The target was a C_GCAxxG_C_C family protein from Oscillospiraceae, or possibly one domain of it: MEEKCLSRCAAAYQYHQDGFNCAQSVVGAFQDLLGMDEKQAMAMAGGFGGGVGGSHAELCGAVSGGVLVLGLLTPHTDSADKEGKRRIYAVAKEFRSRFEAVFGLTRCGELLKARPGVTERNSASACLGVTAHCDNMIVTAVELVEQMLAEERE

The starting design was a 66-residue minibinder: QSPRQRYYRRARRIRREFFRRLDRKLRRARARGASGKERQRIVMDEFRFYQRRANEARRELRRALQ

This is the structural model for those sequences.
Amino acid sequence: MEEKCLSRCAAAYQYHQDGFNCAQSVVGAFQDLLGMDEKQAMAMAGGFGGGVGGSHAELCGAVSGGVLVLGLLTPHTDSADKEGKRRIYAVAKEFRSRFEAVFGLTRCGELLKARPGVTERNSASACLGVTAHCDNMIVTAVELVEQMLAEERE
Amino acid sequence: QSPRQRYYRRARRIRREFFRRLDRKLRRARARGASGKERQRIVMDEFRFYQRRANEARRELRRALQ
């Protein structure tokens, strides 16, 4: 495991232990790349926790957090830039697909019911000794985003 | 200052120190040609140090709320 990936996963885990929700924790792990104040980042991500507002019905907060990170790193800020839109949609779809390949699900309530474990596909959770469901979701989301970023650098 | 406010400020300070210490140590390790295995060990050592400090802060908060 590359040390950059492991360090981001460790940071995300610790954000969650500090009391931030799943989405905030994933976003916090990439703080060095986002160019925004921590307070703003936490505010922007805050509503996505608990399957959007604690409903447990919608997208996992760890997935939402990953999409927020990817949006800032693959920005589409010009409404006329159709290529930029296509690019961020492709990146978001790929991330969601990878998360689903690891756990089989993406929605908060379904993941909470299934409580998928740690496998060779999410090795950062094993390295960090993660045992709780939400920590596994968070750490795995960060691992996948960092893997995608590393692939782009190649 | 409430116990929760003291905790939040302490936790944020510990977190910022974790980022700063880790960045410094990994930069130094790369400059001296440290192996990927040694760099990974640095991450795990810093993570465990951070965990201890964060756990201590949480214990203090719990005691203050009793």

Two binder helices lay against a mostly helical site near the target's N-terminus. The site ran from acidic E3, across L6, S7, A10, A11 and nearby L128, to Y13, Q14, Y15 and the acidic pair D18 and E38. Each mutant was compared with the parent sequence, meaning the best design up to that point. All structures and effects described here are model predictions, unverified by experiment.

## Mutant 1: R15N+A54V

With R15N+A54V, predicted affinity fell sharply, and no reliable complex was modelled. On the first helix, R15 had packed against target Y15 and F20 and formed salt bridges with D18 and E38, which short, neutral asparagine cannot replace. A54, on the second helix, had only grazed target Q14 and D18.

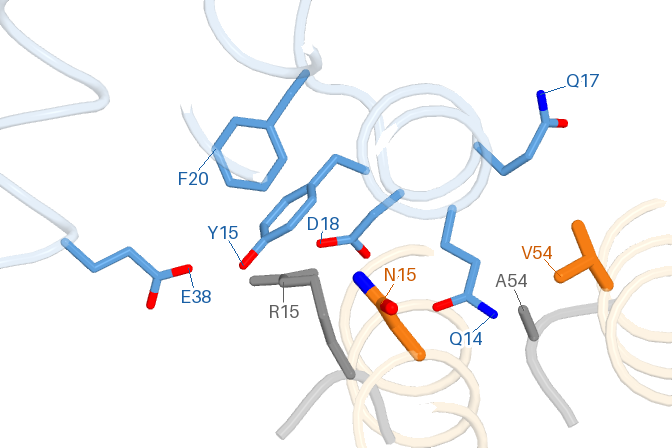
R15N+A54V near target Y15, D18 and E38, with old side chains in gray, new ones in orange and target residues in blue. The close-ups each come from a single predicted structure, whose polar contacts are dashed; the text counts only contacts that most of the models share.

## Mutant 2: R15N+R39E

R15N+R39E was predicted to bind far more weakly, with no dependable placement. Besides removing R15, it put a negative charge on the second helix where R39 had paired with target E3. Lost attraction at both ends of the site was a plausible cause.

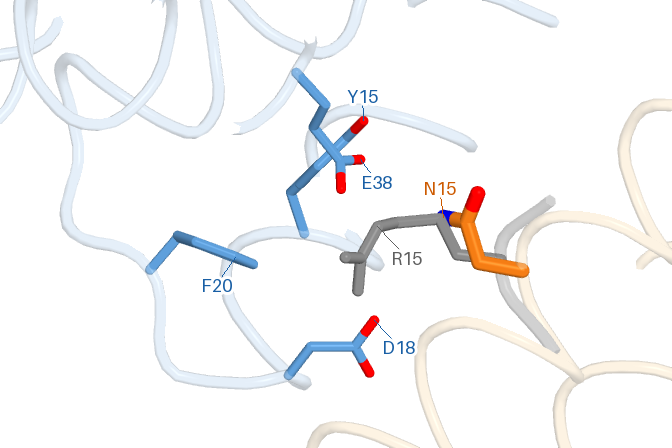
R15N, laid onto the parent's pose, near target Y15, D18, F20 and E38.

## Mutant 3: F47Y

F47Y alone was predicted to destabilize the complex severely, leaving its geometry uncertain. F47, midway along the second helix, had packed against target A10, Y13 and L128. Tyrosine adds only a hydroxyl, so this hydrophobic patch probably lacked room or a polar partner for it.

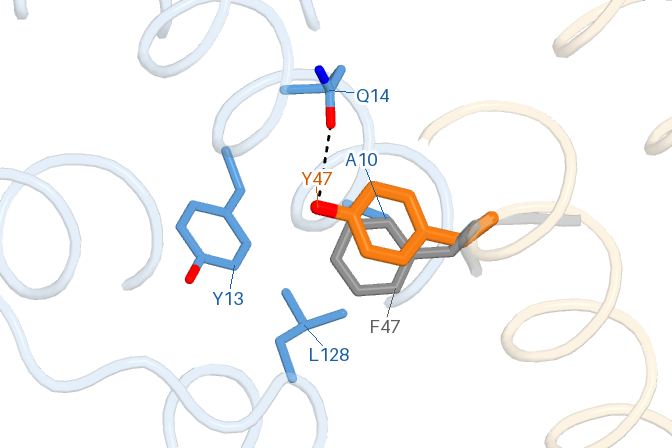
F47Y among target A10, Y13, Q14 and L128.

## Mutant 4: R39F+M44Q

Predicted affinity dropped steeply with R39F+M44Q, and no convincing arrangement emerged. Phenylalanine could not retain the salt bridge to target E3, while glutamine put a polar amide where M44, on the second helix, had met target L6 and L128. Either edit could have been responsible.

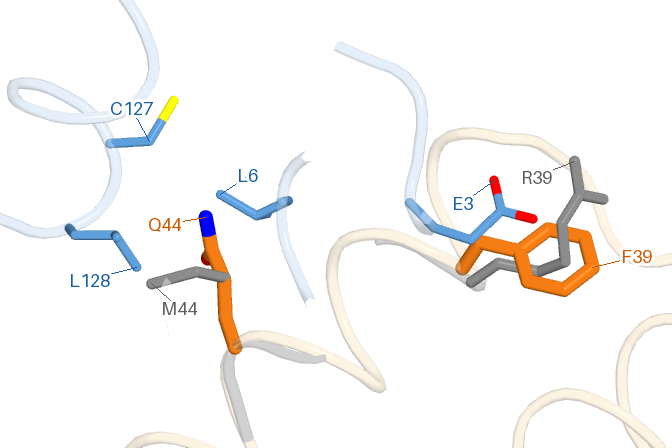
R39F+M44Q, laid onto the parent's pose, near target E3, L6 and L128.

## Mutant 5: R48M+Y50K

R48M+Y50K was predicted to bind much more weakly and could not be placed reliably. Of these second-helix residues, R48 had no lasting target contact, whereas Y50 had packed on target Q14 and hydrogen-bonded to D18. A charged lysine may have suited that packing poorly, though an indirect effect of R48M remained possible.

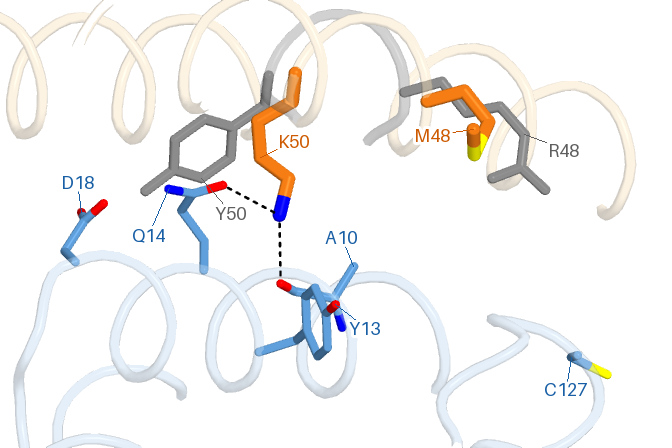
R48M+Y50K with target Y13, Q14 and D18.

## Mutant 6: L26W+R30Y

The pair L26W+R30Y was predicted to destabilize the complex greatly, and its placement became uncertain. Late in the first helix, L26 had packed against target E3 and R30 had formed a salt bridge with it. Two bulky aromatics may have crowded the glutamate while depriving it of a positive partner.

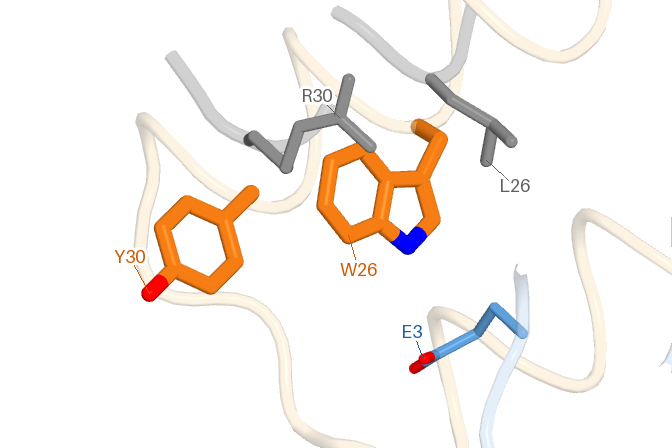
L26W+R30Y beside target E3.

## Mutant 7: Q40L+M44F

For Q40L+M44F, predicted affinity fell a long way, with no trustworthy structure. Q40, on the second helix, had only brushed target M1, E3 and L6. M44 had packed against target L6 and L128, where a rigid ring might fit less readily than flexible methionine.

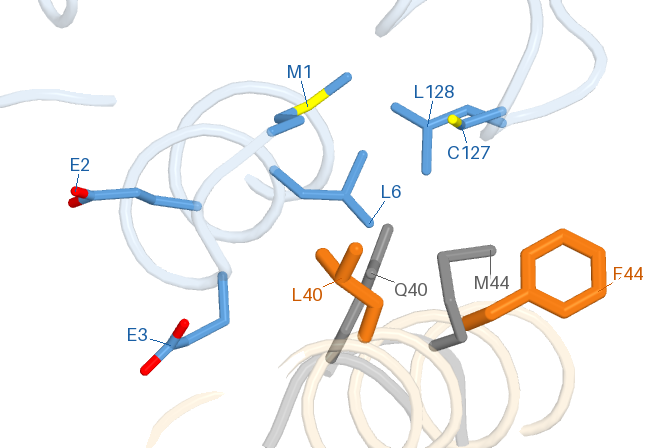
Q40L+M44F near target M1, E3, L6 and L128.

## Mutant 8: A11L+Q40L

A11L+Q40L was predicted to bind more tightly and became the parent sequence. On the first helix, alanine had scarcely reached target D18, whereas L11 packed on Q17. L40 turned glancing contacts into packing against target M1, E3 and L6. Elsewhere, binder R15 gained a hydrogen bond to target Y15, and binder Y50 lost its bond to D18. Added nonpolar contact probably helped, although neither edit was isolated. The result also pointed to M44F as the likelier liability in mutant 7.

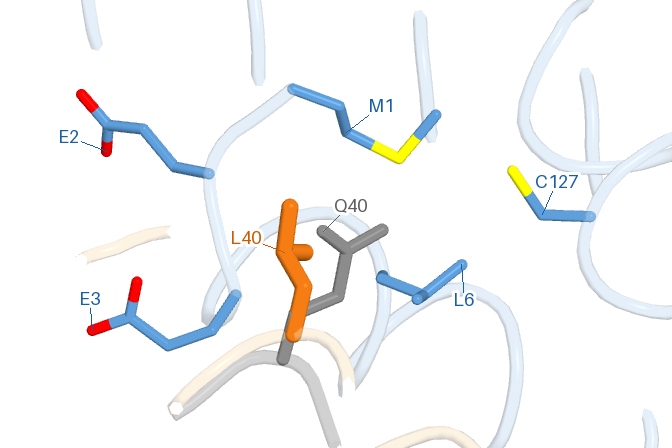
Q40L near target M1, E3 and L6.

## Mutant 9: L11V

L11V left predicted affinity about the same, and leucine was retained. Valine packed on target D18 instead of Q17, and several other contacts shifted. Either aliphatic side chain apparently sufficed here.

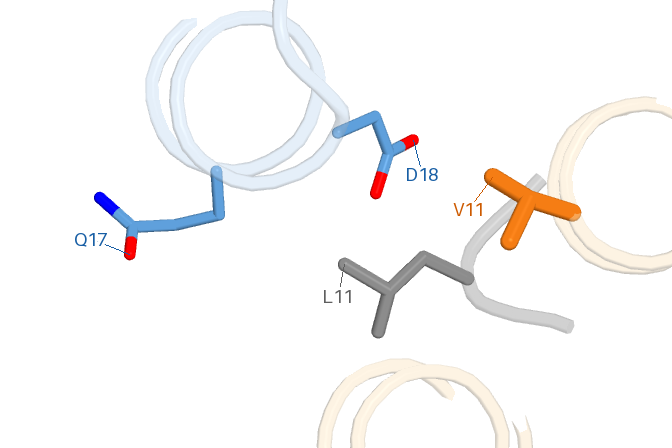
L11V beside target Q17 and D18.

## Mutant 10: F18L+M44Y

F18L+M44Y was predicted to bind far more weakly, with no credible placement. Binder F18, on the first helix, had packed on target A10 and Q14, and leucine offered less surface. Tyrosine put another ring where M44 had touched target L6, C127 and L128. Poor fit at either position could have explained the loss.

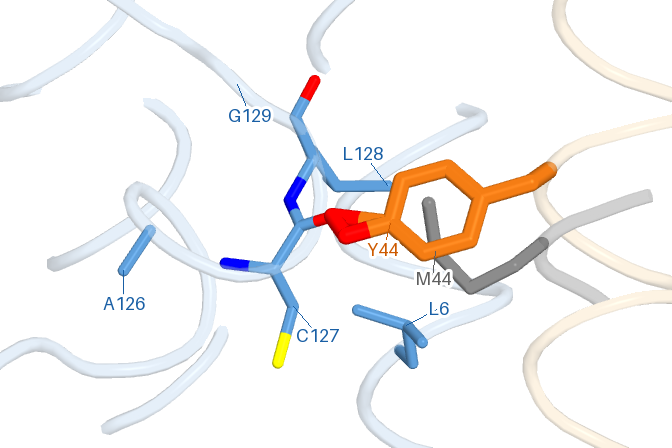
M44Y near target L6, C127 and L128.

## Mutant 11: R58K

Predicted affinity rose with R58K, which was carried forward. Late in the second helix, R58 had only skimmed target Q17 in the parent sequence, and lysine kept the charge but made no persistent contact. The contacts did not explain the gain.

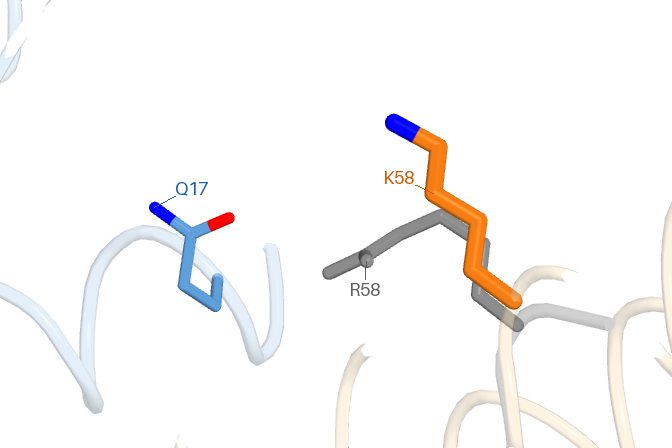
R58K near target Q17.

## Mutant 12: L40V

L40V made little difference to the predicted stability of the complex and was not adopted. Leucine had packed on target M1, E3 and L6, while the shorter valine reached only E3. The extra reach therefore seemed dispensable.

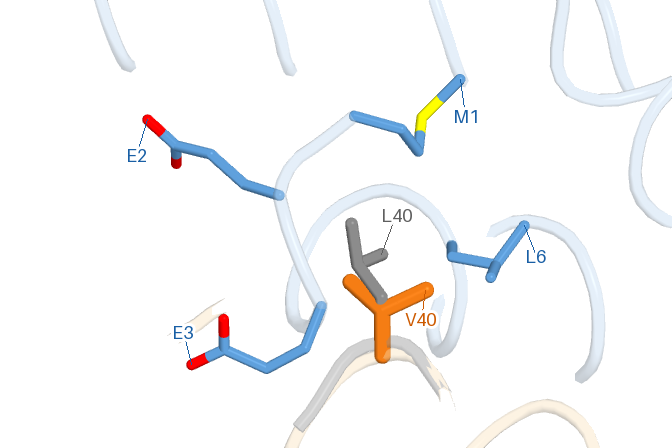
L40V near target M1, E3 and L6.

## Mutant 13: Y50M+A54S

Y50M+A54S was predicted to stabilize the complex, and both edits entered the parent sequence. Y50 had packed on target Y13 and Q14, and methionine kept only the Q14 contact. One turn further along, where alanine had made no lasting contact, S54 hydrogen-bonded to that same glutamine. Binder L11 also moved from target Q17 to D18. Packing against Q14 while pairing with its amide may have produced the gain, though the two contributions were not separated.

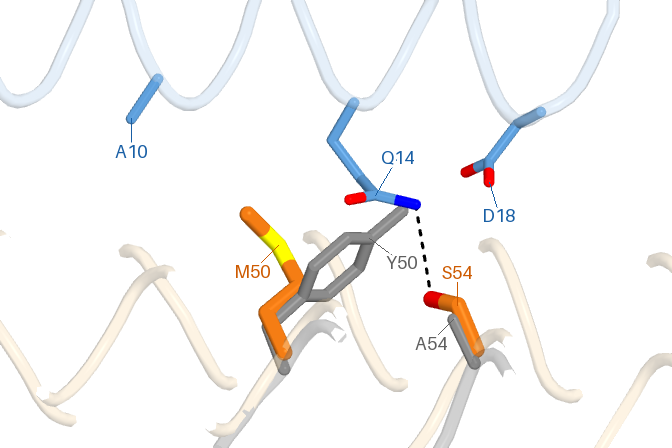
Y50M+A54S near target A10, Q14 and D18, with the old binder laid onto the new pose.

## Mutant 14: R15H+R39A

R15H+R39A lowered predicted affinity and was set aside. H15 still packed on target Y15 and hydrogen-bonded to D18, but the salt bridges to D18 and E38 disappeared. A39 likewise touched target E3 without a salt bridge. Binder S54 gained a hydrogen bond to D18, yet neutral contacts apparently could not replace the charge pairs.

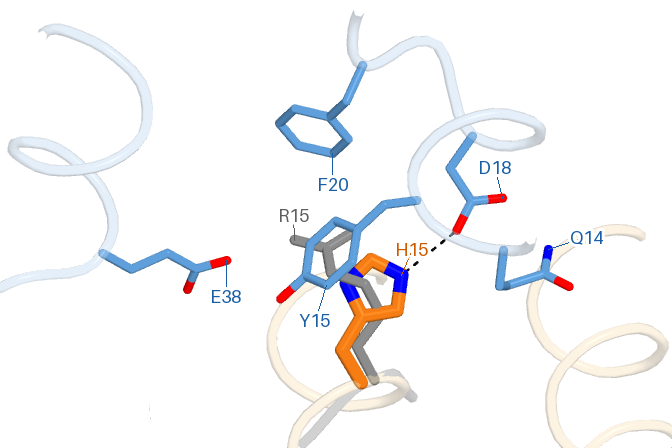
R15H near target Y15, D18 and E38.

## Mutant 15: M44I

The single edit M44I was predicted to destabilize the complex strongly. Methionine had spanned target L6 and L128, whereas isoleucine touched only L6. Taken with the glutamine, phenylalanine and tyrosine mutants, this suggested that the position needed a long, flexible, nonpolar side chain.

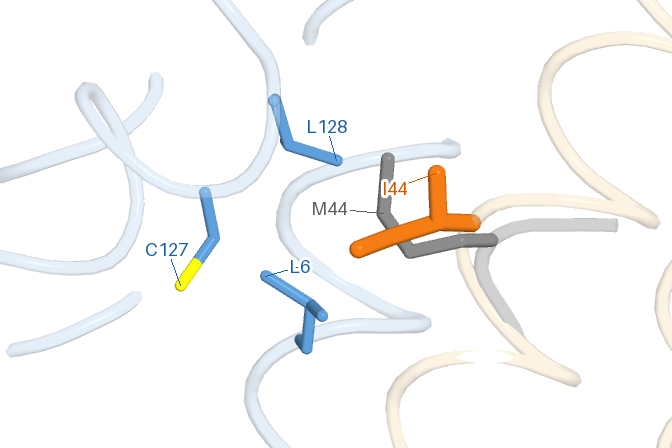
M44I near target L6, C127 and L128.

## Mutant 16: S2T

Predicted affinity was essentially unchanged by S2T, so serine stayed. Neither residue, in the binder's N-terminal loop, made steady contact with the target.

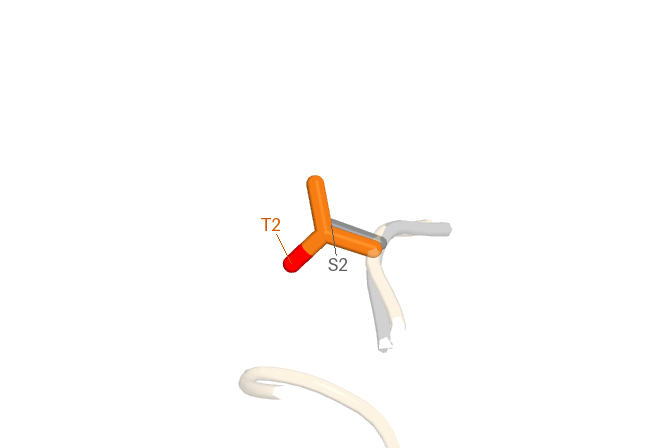
S2T, with no target residue close enough to be drawn.

## Mutant 17: A34R+K37E

A34R+K37E was predicted to bind about as tightly as the parent sequence and was not kept. Position 34, in the connecting loop, and position 37, early in the second helix, had no sustained target contact before or after. This probably explained why their charges mattered little.

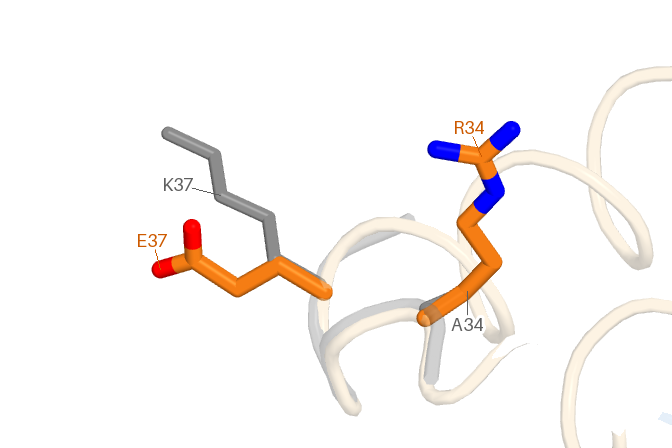
A34R+K37E, with no target residue near enough to be drawn.

## The final design and the target's preferences

The best design was mutant 13, carrying A11L+Q40L+Y50M+A54S+R58K: QSPRQRYYRRLRRIRREFFRRLDRKLRRARARGASGKERLRIVMDEFRFMQRRSNEAKRELRRALQ

Its interface was modelled with confidence, and it was predicted to bind far more tightly than the starting design.

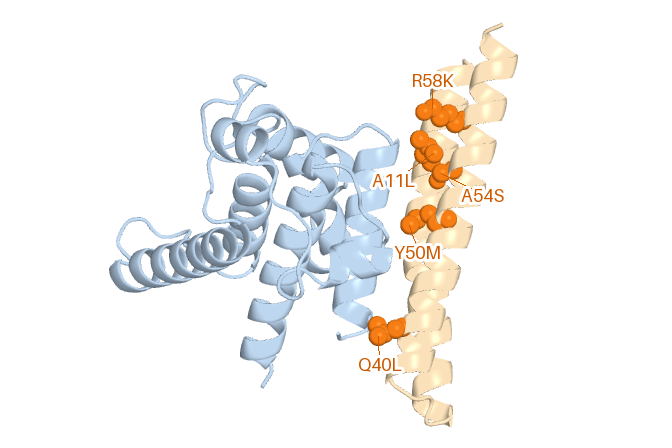
The final complex, with the target in pale blue, the binder in pale orange and side chains that differ from the start as orange spheres.

The predictions favored a hydrophobic centre flanked by positive charge. The clearest requirements were binder F47 against target A10, Y13 and L128, and binder M44 across target L6 and L128, since a single edit at either caused a large predicted loss. Binder F18, F19, L22 and V43 extended the packing over target A11, S7 and L6, although their individual importance was not tested.

At one end, binder R12 paired with target E38, and R15 with both D18 and E38. At the other, binder R30 and R39 paired with target E3, against which L26 packed. Every mutant lacking R15, R30 or R39 had lower predicted affinity, though each also carried a second edit. Binder positions 11 and 40 accepted leucine or valine, methionine at 50 with serine at 54 suited target Q14, and lysine was preferred to arginine at 58 for no evident reason.

The predictions thus argued against a hydroxyl on the ring at binder position 47, a branched, aromatic or polar replacement at 44, and neutral or acidic substitutes for the arginines facing the target's carboxylates.